Fitting an antibody to a CENP-V/GFA domain protein

How can an antibody grip a surface where acidic side chains, lysines and aromatic rings lie close together? Charged groups need partners to replace the water they lose, while rings need a close fit. This site on a CENP-V/GFA domain-containing protein from Pseudomonadota poses both problems.

Target sequence: MIKGSCLCGDIRYTTEAAPQGASMCHCGQCRRQSGGVWSSAFVPEADLTITGPVSWFAASDTAKRGFCARCGSFLFWKANDEDTISFSLGSVDGPTGLRLTKHIFVAGKGDYYDIADDAPHKD

Starting antibody Fv: VH: QVQLVQSGAEVKKPGASVKVSCKAFGYTFTTHSMHWVRQAPGQGLEWVGWINIYKGETNYAQKFQGRVTMTRDTSISTAYMELSRLRSDDTAVYYCARNLSFPRTFDIWGQGTMVTVSS VL: DIQMTQSPSSVSASVGDRVTIACRASESVFFNLNWYQQRPGKAPQLLIYAADDLASGVPSRFSGSGSGTDFTLTINSLQPEDFATYYCQQSFESPRTFGGGTKLEIK

Predicted complex (target, then binder):
Amino acid sequence: MIKGSCLCGDIRYTTEAAPQGASMCHCGQCRRQSGGVWSSAFVPEADLTITGPVSWFAASDTAKRGFCARCGSFLFWKANDEDTISFSLGSVDGPTGLRLTKHIFVAGKGDYYDIADDAPHKD
Amino acid sequence: QVQLVQSGAEVKKPGASVKVSCKAFGYTFTTHSMHWVRQAPGQGLEWVGWINIYKGETNYAQKFQGRVTMTRDTSISTAYMELSRLRSDDTAVYYCARNLSFPRTFDIWGQGTMVTVSS
Amino acid sequence: DIQMTQSPSSVSASVGDRVTIACRASESVFFNLNWYQQRPGKAPQLLIYAADDLASGVPSRFSGSGSGTDFTLTINSLQPEDFATYYCQQSFESPRTFGGGTKLEIK
């Protein structure tokens, strides 16, 4: 079981499903919302239980971003036409049990860090 | 072993309706969306729409709006596509396909259901 | 809607040849590009996902490349079972749209 929360604790989530993906997103939207780069995994939406007041922002017509309006934690990403939901690995309580498997949108990467691991890149 | 098994071929007259079933085996049915794709004889693939199996939400290609209804019965792991007011140009093989959210692809396809609309 | 354009619409080739099929999207789909193989009378089967990742069980003679709007499927050293129709498909947004297909025929 994975449990996670925003910084202030108002929003909590749990899942019994084994998460998939474990990716790092380097796109401009994720840079702006996270302050650097955003790591996430995903589960079927049916398998993620969320409690608390999530605010949703539609940065595009295709997806929305879930965050805590009180503390600003960026927690979720959801494609409008998919059955899954992504959650922030940084918001997991304690060890995640996951390793990054992929870097996505690397063409948008910030200049302030290097990718030091050997995981595959997608632009 | 994951597979999708569709209902048998249908012959219909113009103006009728057809309902194609797609039964899922080997995975938890509610964890993946189901998409429907058709292929007219000698033609390419055309996306019809999809259903969120868990929530029941649907999205249809514009040309099918008002004529297609996608449903599911989670108790028997079966998705359905119903197309009404059939025309001769609806003659096609209709496929169900399981969607993976990452990498956003159709990894498993049903065998196809031929629907023939003739007067 | 994102239009997908495949070229060529057909190609004749011999066993052992190298074949390249192009797919162009009308706007960026990033890496959200899939390739399917359809043998006559059969359902499509996934070949390549995420632009360049091989589906399970697909021989290494198949490869995908590209990102954004321009994508390529390459088949090295054609085998008899590779004579089929190939479709690209963008999966970035709904409606999921397919290229028109490329029929690969024996010369």
């Amino acid at each position: 079981m994975i449990k996670g929360s925003c910084l202030c604790g108002d929003i909590r989530y749990t899942t019994e499903a084994a998460p998939q993906g474990a990716s790092m997103c380097h796109c401009g939207q994720c840079r702006r919302q996270s302050g650097g780069v955003w790591s996430s995994a995903f589960v079927p939406e049916a398998d993620l239980t969320i409690t608390g007041p999530v605010s949703w922002f539609a940065a595009s017509d295709t997806a929305k971003r879930g965050f805590c309006a009180r503390c600003g934690s960026f927690l979720f990403w959801k494609a409008n036409d998919e059955d899954t939901i992504s959650f922030s690995l940084g918001s997991v309580d304690g060890p995640t049990g996951l390793r990054l498997t992929k870097h996505i949108f690397v063409a948008g990467k910030g200049d302030y860090y290097d990718i030091a691991d050997d995981a595959p890149h997608k632009d | 072993q994951v597979q999708l098994v569709q209902s048998g071929a249908e012959v219909k007259k113009p103006g009728a309706s057809v309902k194609v079933s797609c039964k899922a085996f080997g995975y938890t049915f509610t964890t993946h969306s189901m998409h429907w794709v058709r292929q007219a004889p000698g033609q390419g693939l055309e996306w019809v729409g999809w259903i969120n199996i868990y929530k029941g939400e649907t999205n249809y290609a514009q040309k099918f709006q008002g004529r297609v209804t996608m449903t599911r019965d989670t108790s028997i792991s079966t998705a359905y596509m119903e197309l009404s007011r059939l025309r001769s140009d609806d003659t096609a093989v209709y496929y169900c396909a399981r969607n993976l959210s990452f990498p956003r692809t159709f990894d498993i396809w049903g065998q196809g259901t031929m629907v023939t609309v003739s007067s | 809607d994102i239009q997908m354009t495949q070229s060529p619409s057909s190609v004749s080739a011999s066993v052992g040849d190298r074949v390249t099929i192009a797919c162009r999207a009308s706007e960026s789909v990033f890496f959200n590009l899939n390739w399917y193989q359809q043998r006559p009378g059969k359902a499509p089967q996934l070949l390549i996902y995420a632009a360049d990742d091989l589906a399970s069980g697909v021989p290494s003679r198949f490869s995908g490349s590209g990102s954004g709007t321009d994508f390529t499927l390459t088949i090295n050293s054609l085998q008899p079972e590779d004579f089929a129709t190939y479709y690209c498909q963008q999966s970035f947004e709904s409606p999921r749209t397919f290229g028109g297909g490329t029929k690969l025929e024996i010369k």

All structures and binding effects described here are computed predictions, and none has been measured. H: and L: mark the antibody's heavy and light chains, unprefixed residues belong to the target, and numbering is sequential along each chain. Each trial modifies the running best, initially the starting design, and its substitutions carry forward only if it ranks higher.

1. What follows from T to R at position H:30 and F to L at position L:30? Prediction: the variant ranks lower. H:T30 has no stable target contact, whereas L:F30 in CDR-L1 rests against F105. The variant cannot be placed reliably on the target, so lost aromatic packing is only a possible cause.

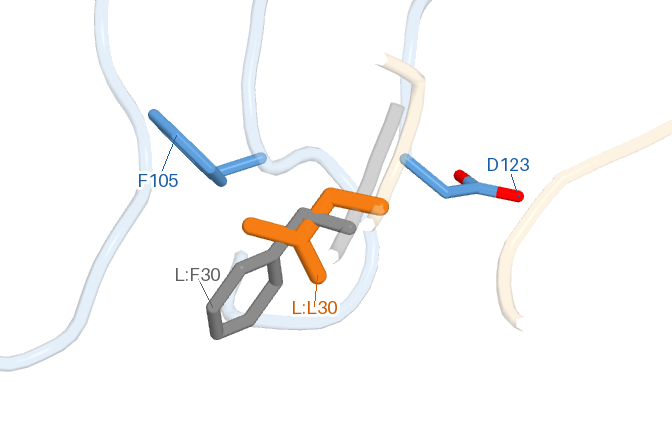
F to L at position L:30, with the old side chain gray, the new one orange, and target residues F105 and D123 blue. Each close-up shows one of several predicted models, with close polar atoms joined by dashes; some don't hold up in repeat predictions, and the text doesn't count them.

2. How do Y to M at position H:54 and S to L at position H:101 fare? Prediction: the calculation strongly disfavors them. H:Y54 lies against A46 in a helix, and H:S101 in CDR-H3 hydrogen-bonds to E82 and T84. The new contacts are uncertain, but leucine has no hydroxyl to offer these polar partners.

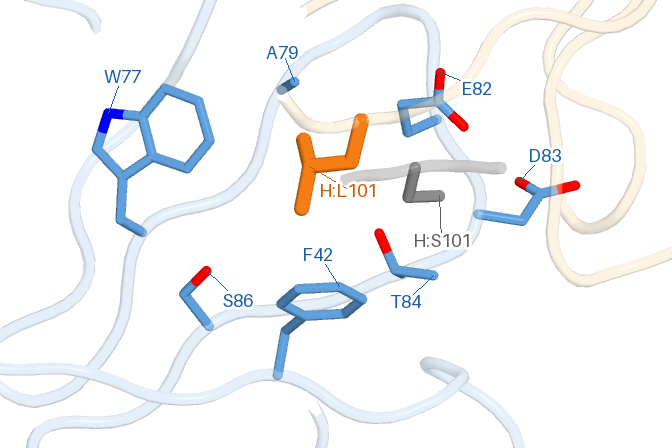
S to L at position H:101, with target residues including F42, E82 and T84.

3. What about R to D at position H:104 with F to G at position L:30? Prediction: computed affinity decreases sharply. H:R104 in CDR-H3 forms salt bridges with D81 and E82 on the target's acidic loop. No dependable model results, but aspartate would probably repel that loop, and glycine leaves no side chain to meet F105.

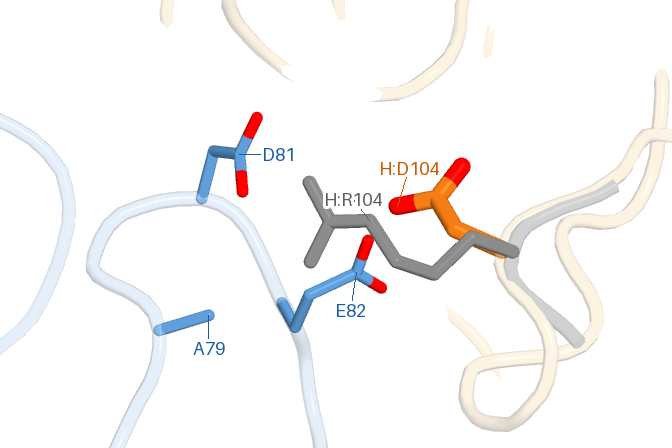
R to D at position H:104, overlaid on the earlier pose beside A79, D81 and E82.

4. What do Y to G at position H:54 and F to L at position L:31 do? Prediction: this pair ranks far lower. The ring of L:F31 touches I104, F105 and K122, and that of H:Y54 covers A46. Removing both plausibly costs packing in two places, although the variant's position is unresolved.

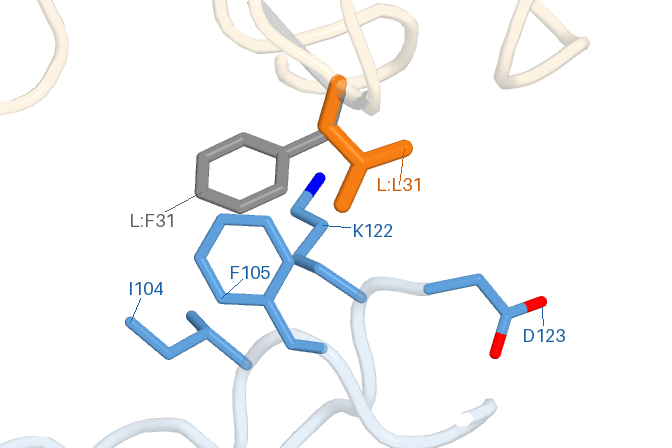
F to L at position L:31, overlaid on the earlier pose beside I104, F105 and K122.

5. How does binding respond to S to G at position H:101 and S to D at position L:94? Prediction: it is expected to weaken greatly. L:S94 in CDR-L3 hydrogen-bonds to D81. With no trustworthy structure, chemistry suggests two costs: aspartate brings negative charge toward D81, and glycine removes the hydroxyl near E82 and T84.

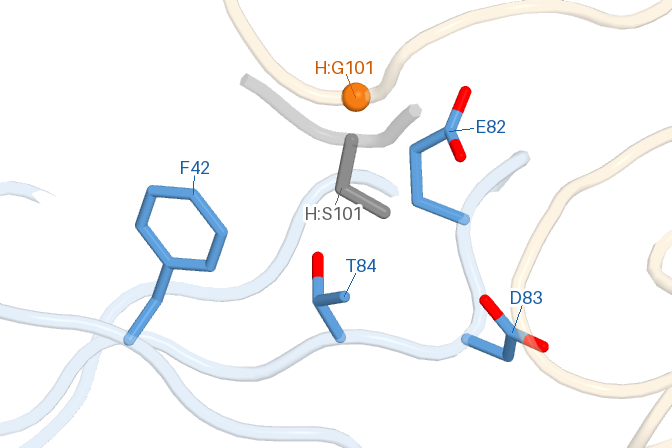
S to G at position H:101, with F42, E82, D83 and T84.

6. What comes of S to R at position H:33 and D to E at position L:52? Prediction: the combination is computed to be very unfavorable. H:S33 in CDR-H1 has a backbone hydrogen bond with D83, and L:D52 forms a salt bridge with K122. Arginine may be too bulky here despite its complementary charge, though the new geometry is uncertain and glutamate could also contribute.

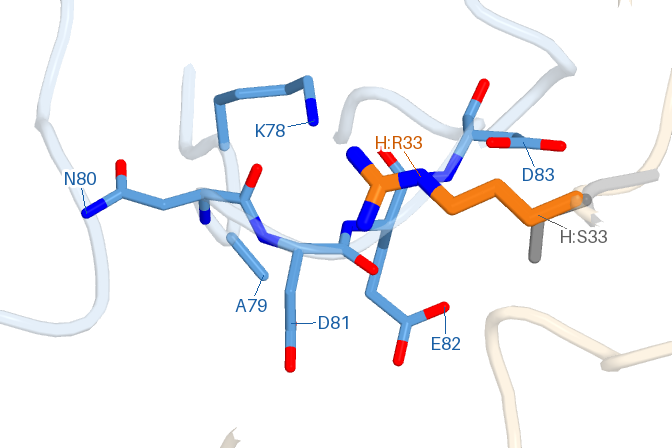
S to R at position H:33, overlaid on the earlier pose beside K78 through D83.

7. Where do R to H at position H:104 and F to L at position L:31 leave the design? Prediction: it ranks far lower. Histidine is shorter than arginine and mostly neutral, so it is unlikely to preserve the bridges to D81 and E82. The ring beside I104 and F105 also goes, and no reliable model shows what replaces these contacts.

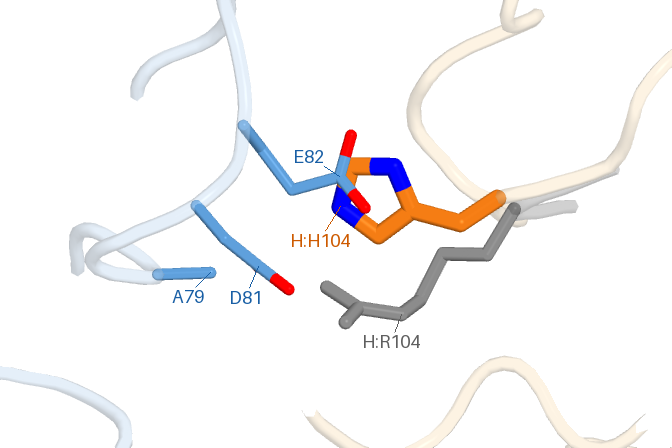
R to H at position H:104, overlaid on the earlier pose beside A79, D81 and E82.

8. What is the effect of D to E at position L:53 and E to N at position L:93? Prediction: modelled affinity decreases. L:D53 in CDR-L2 pairs with K122, while L:E93 only grazes T62 and D81. The variant's placement is doubtful, but a longer acid may suit the lysine less well.

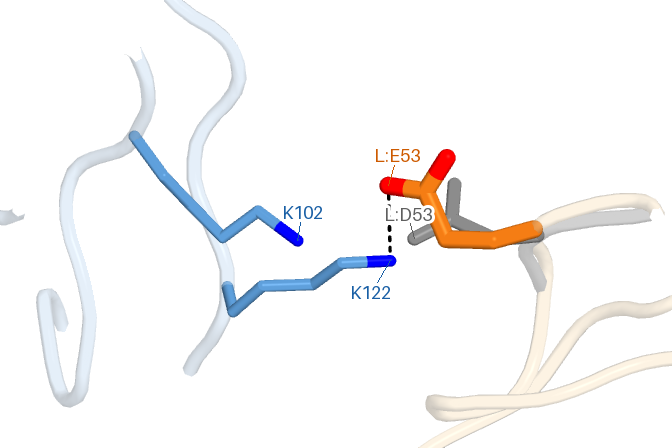
D to E at position L:53, with target lysines K102 and K122.

9. How do K to Y at position H:55 and E to T at position L:93 compare with the running best? Prediction: the calculation disfavors them. H:K55 in CDR-H2 lies along E45 and forms a salt bridge with it. Tyrosine cannot supply that charge, a likely cost, although its own contacts remain unclear.

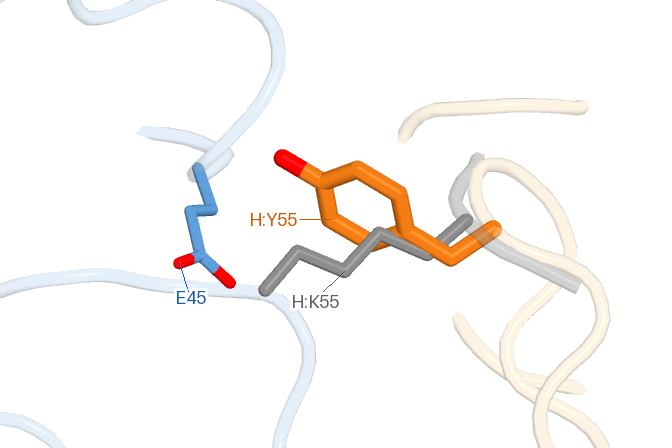
K to Y at position H:55, with E45.

10. What happens with Y to L at position H:54 and S to K at position H:101? Prediction: binding is computed to weaken markedly. Lysine could attract E82, but it may not fit where a small serine bonds to both E82 and T84. The ring against A46 is lost too, and the model is too uncertain to show either effect.

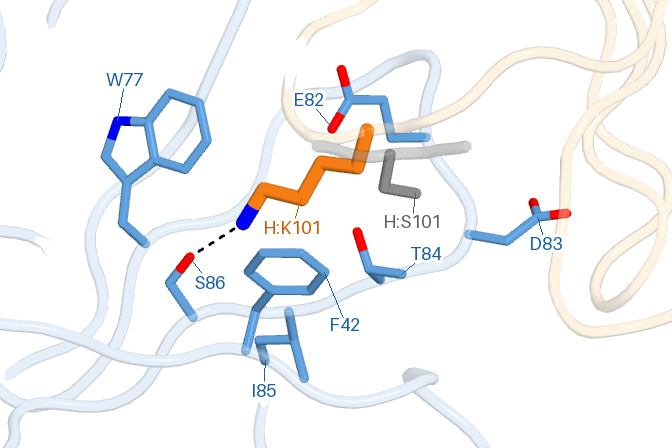
S to K at position H:101, with target residues including F42, W77, E82 and T84.

11. What of H to Y at position H:32 with S to D at position L:94? Prediction: the variant ranks far lower, leaving the starting design as the running best. H:H32 makes only glancing contact with D83. No clear binding arrangement emerges, but as in trial 5, an acid replacing the serine bonded to D81 suggests repulsion.

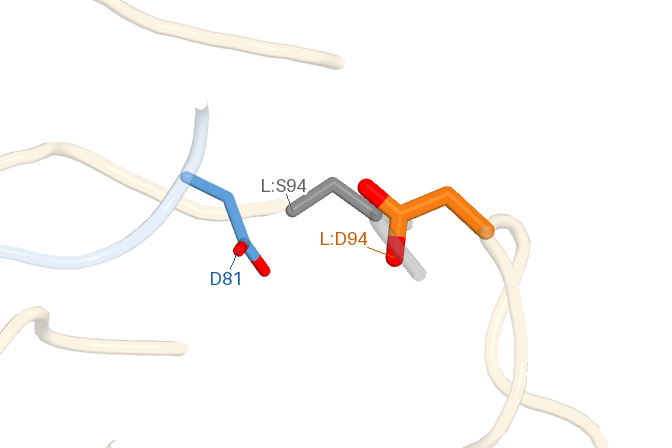
S to D at position L:94, with D81.

12. How do F to H at position H:102 and T to S at position H:105 fare? Prediction: the calculation favors them, and they enter the running best. H:F102 sits against the target's F42 and K102, whereas histidine sits against F42 and W77 and hydrogen-bonds to T84. A polar ring may suit these mixed strand residues, even though E82 loses its hydrogen bond with H:N99 and its salt bridge with L:R96. Neither residue at H:105 contacts the target consistently, but an indirect contribution is possible.

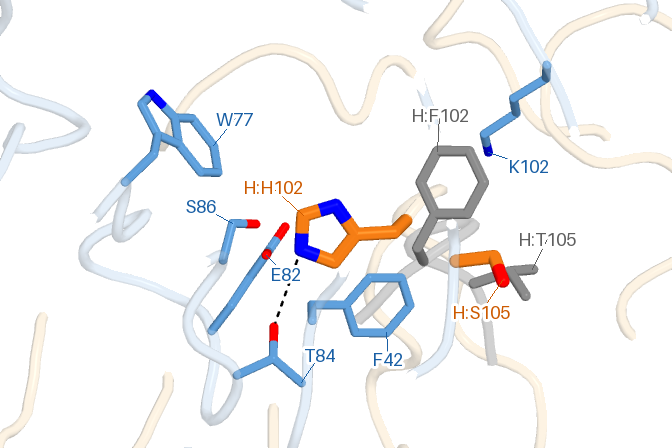
F to H at position H:102 and T to S at position H:105, with target residues including F42, W77, T84 and K102.

13. What follows from S to A at position H:33 and N to S at position H:52? Prediction: computed affinity increases greatly, and both are carried forward. Each position keeps its hydrogen bond with D83, and alanine adds packing against E82. H:H35 now touches D81 and bonds to its backbone, and H:Y54 gains a backbone hydrogen bond with D83, while H:H102 loses its bond to T84. Together, the smaller side chains may let the acidic loop settle closer.

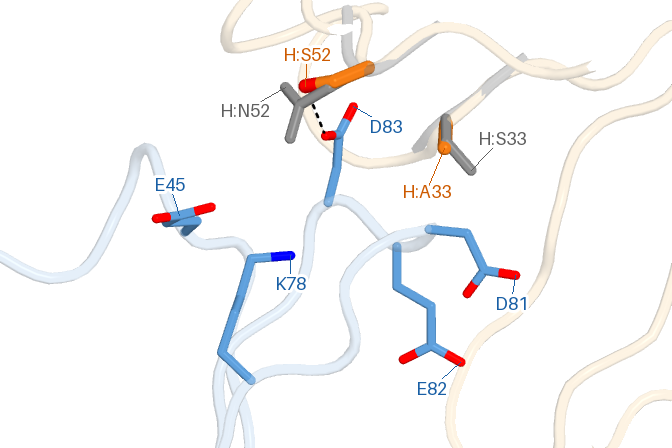
S to A at position H:33 and N to S at position H:52, with target residues including D81, E82 and D83.

14. On this background, what do S to K at position H:101 and F to L at position L:30 do? Prediction: they are computed to be highly unfavorable. Lysine forms a salt bridge with E82 and touches F42, E82 and T84, but serine's hydrogen bonds vanish. Leucine still meets F105. H:H102 leaves W77 and bonds to the target's K102, and H:A33 gains packing against D83. The added contacts apparently fail to offset what is lost.

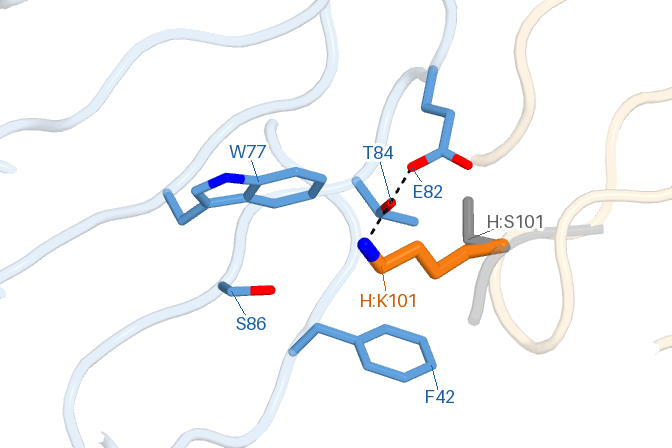
S to K at position H:101, with F42, W77, E82, T84 and S86.

15. What about T to I at position H:31 with F to M at position L:30? Prediction: the design ranks far lower. Both positions keep their partners, P44 and F105 respectively, while H:H102 again loses contact with W77. These modest differences do not readily explain so large a drop.

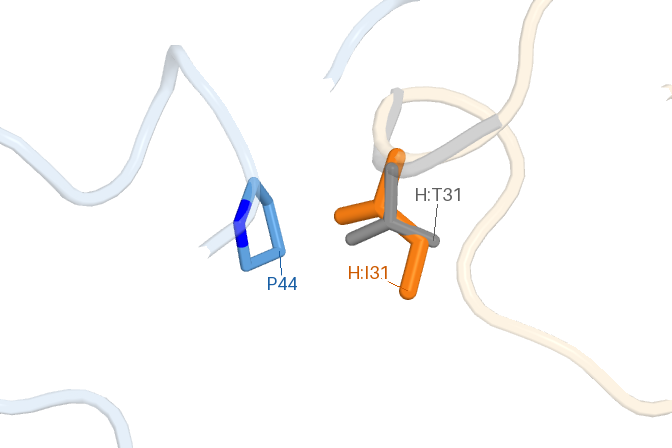
T to I at position H:31, with P44.

16. How does binding respond to Y to H at position H:54 and D to K at position L:53? Prediction: it is expected to weaken substantially. Histidine retains tyrosine's contacts with E45 and A46 and the backbone bond with D83. Lysine, however, replaces a salt bridge to K122 with a nearby like charge, making repulsion the likelier explanation.

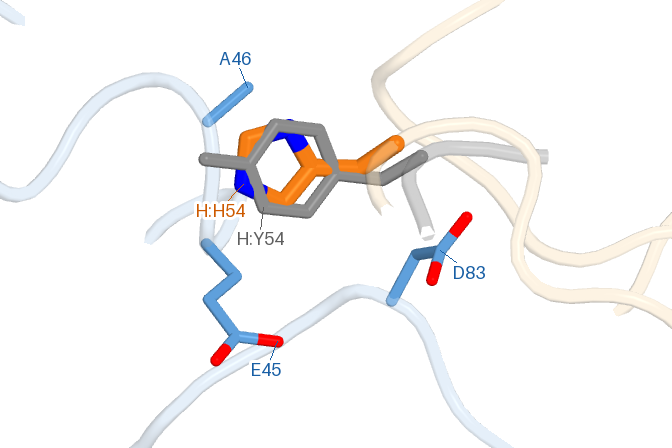
Y to H at position H:54, with E45, A46 and D83.

The overall best design combines trials 12 and 13, carrying H:A33, H:S52, H:H102 and H:S105. It ranks far higher than the start, and its interface is predicted with moderate confidence.

Final sequence: VH: QVQLVQSGAEVKKPGASVKVSCKAFGYTFTTHAMHWVRQAPGQGLEWVGWISIYKGETNYAQKFQGRVTMTRDTSISTAYMELSRLRSDDTAVYYCARNLSHPRSFDIWGQGTMVTVSS VL: DIQMTQSPSSVSASVGDRVTIACRASESVFFNLNWYQQRPGKAPQLLIYAADDLASGVPSRFSGSGSGTDFTLTINSLQPEDFATYYCQQSFESPRTFGGGTKLEIK

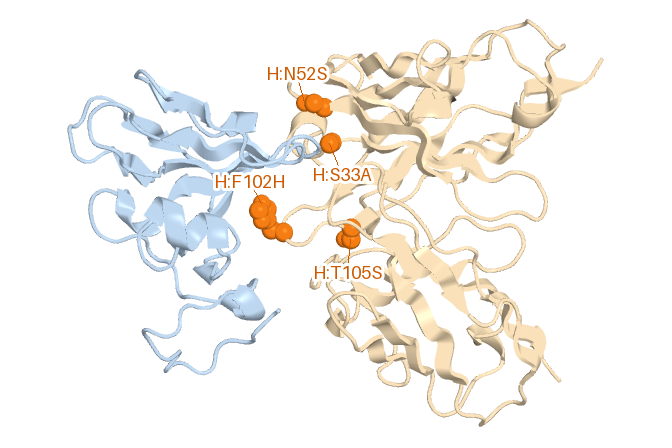
The final complex, with the target pale blue, the binder pale orange, and side chains that differ from the start as orange spheres.

What does this target want from a binder? The predictions favor a close fit around D81 through T84, with small side chains at H:33 and H:52, serine hydroxyls at H:101 and L:94, and positive charge at H:104. In the final model, H:H35, H:W50 and L:R96 also hold D81. Around this loop, the favored design places H:H102 against F42 and W77, H:Y54 against E45 and A46, and phenylalanines at L:30 and L:31 against F105. It matches E45 with H:K55, and K122 with aspartates at L:52 and L:53.

The predictions disfavor designs that put acids beside D81 and E82, lysine beside K122, or bulky residues at H:33 and H:101, as well as those that remove the rings at H:54, L:30 and L:31. Because all substitutions come in pairs, each single-position preference remains an inference.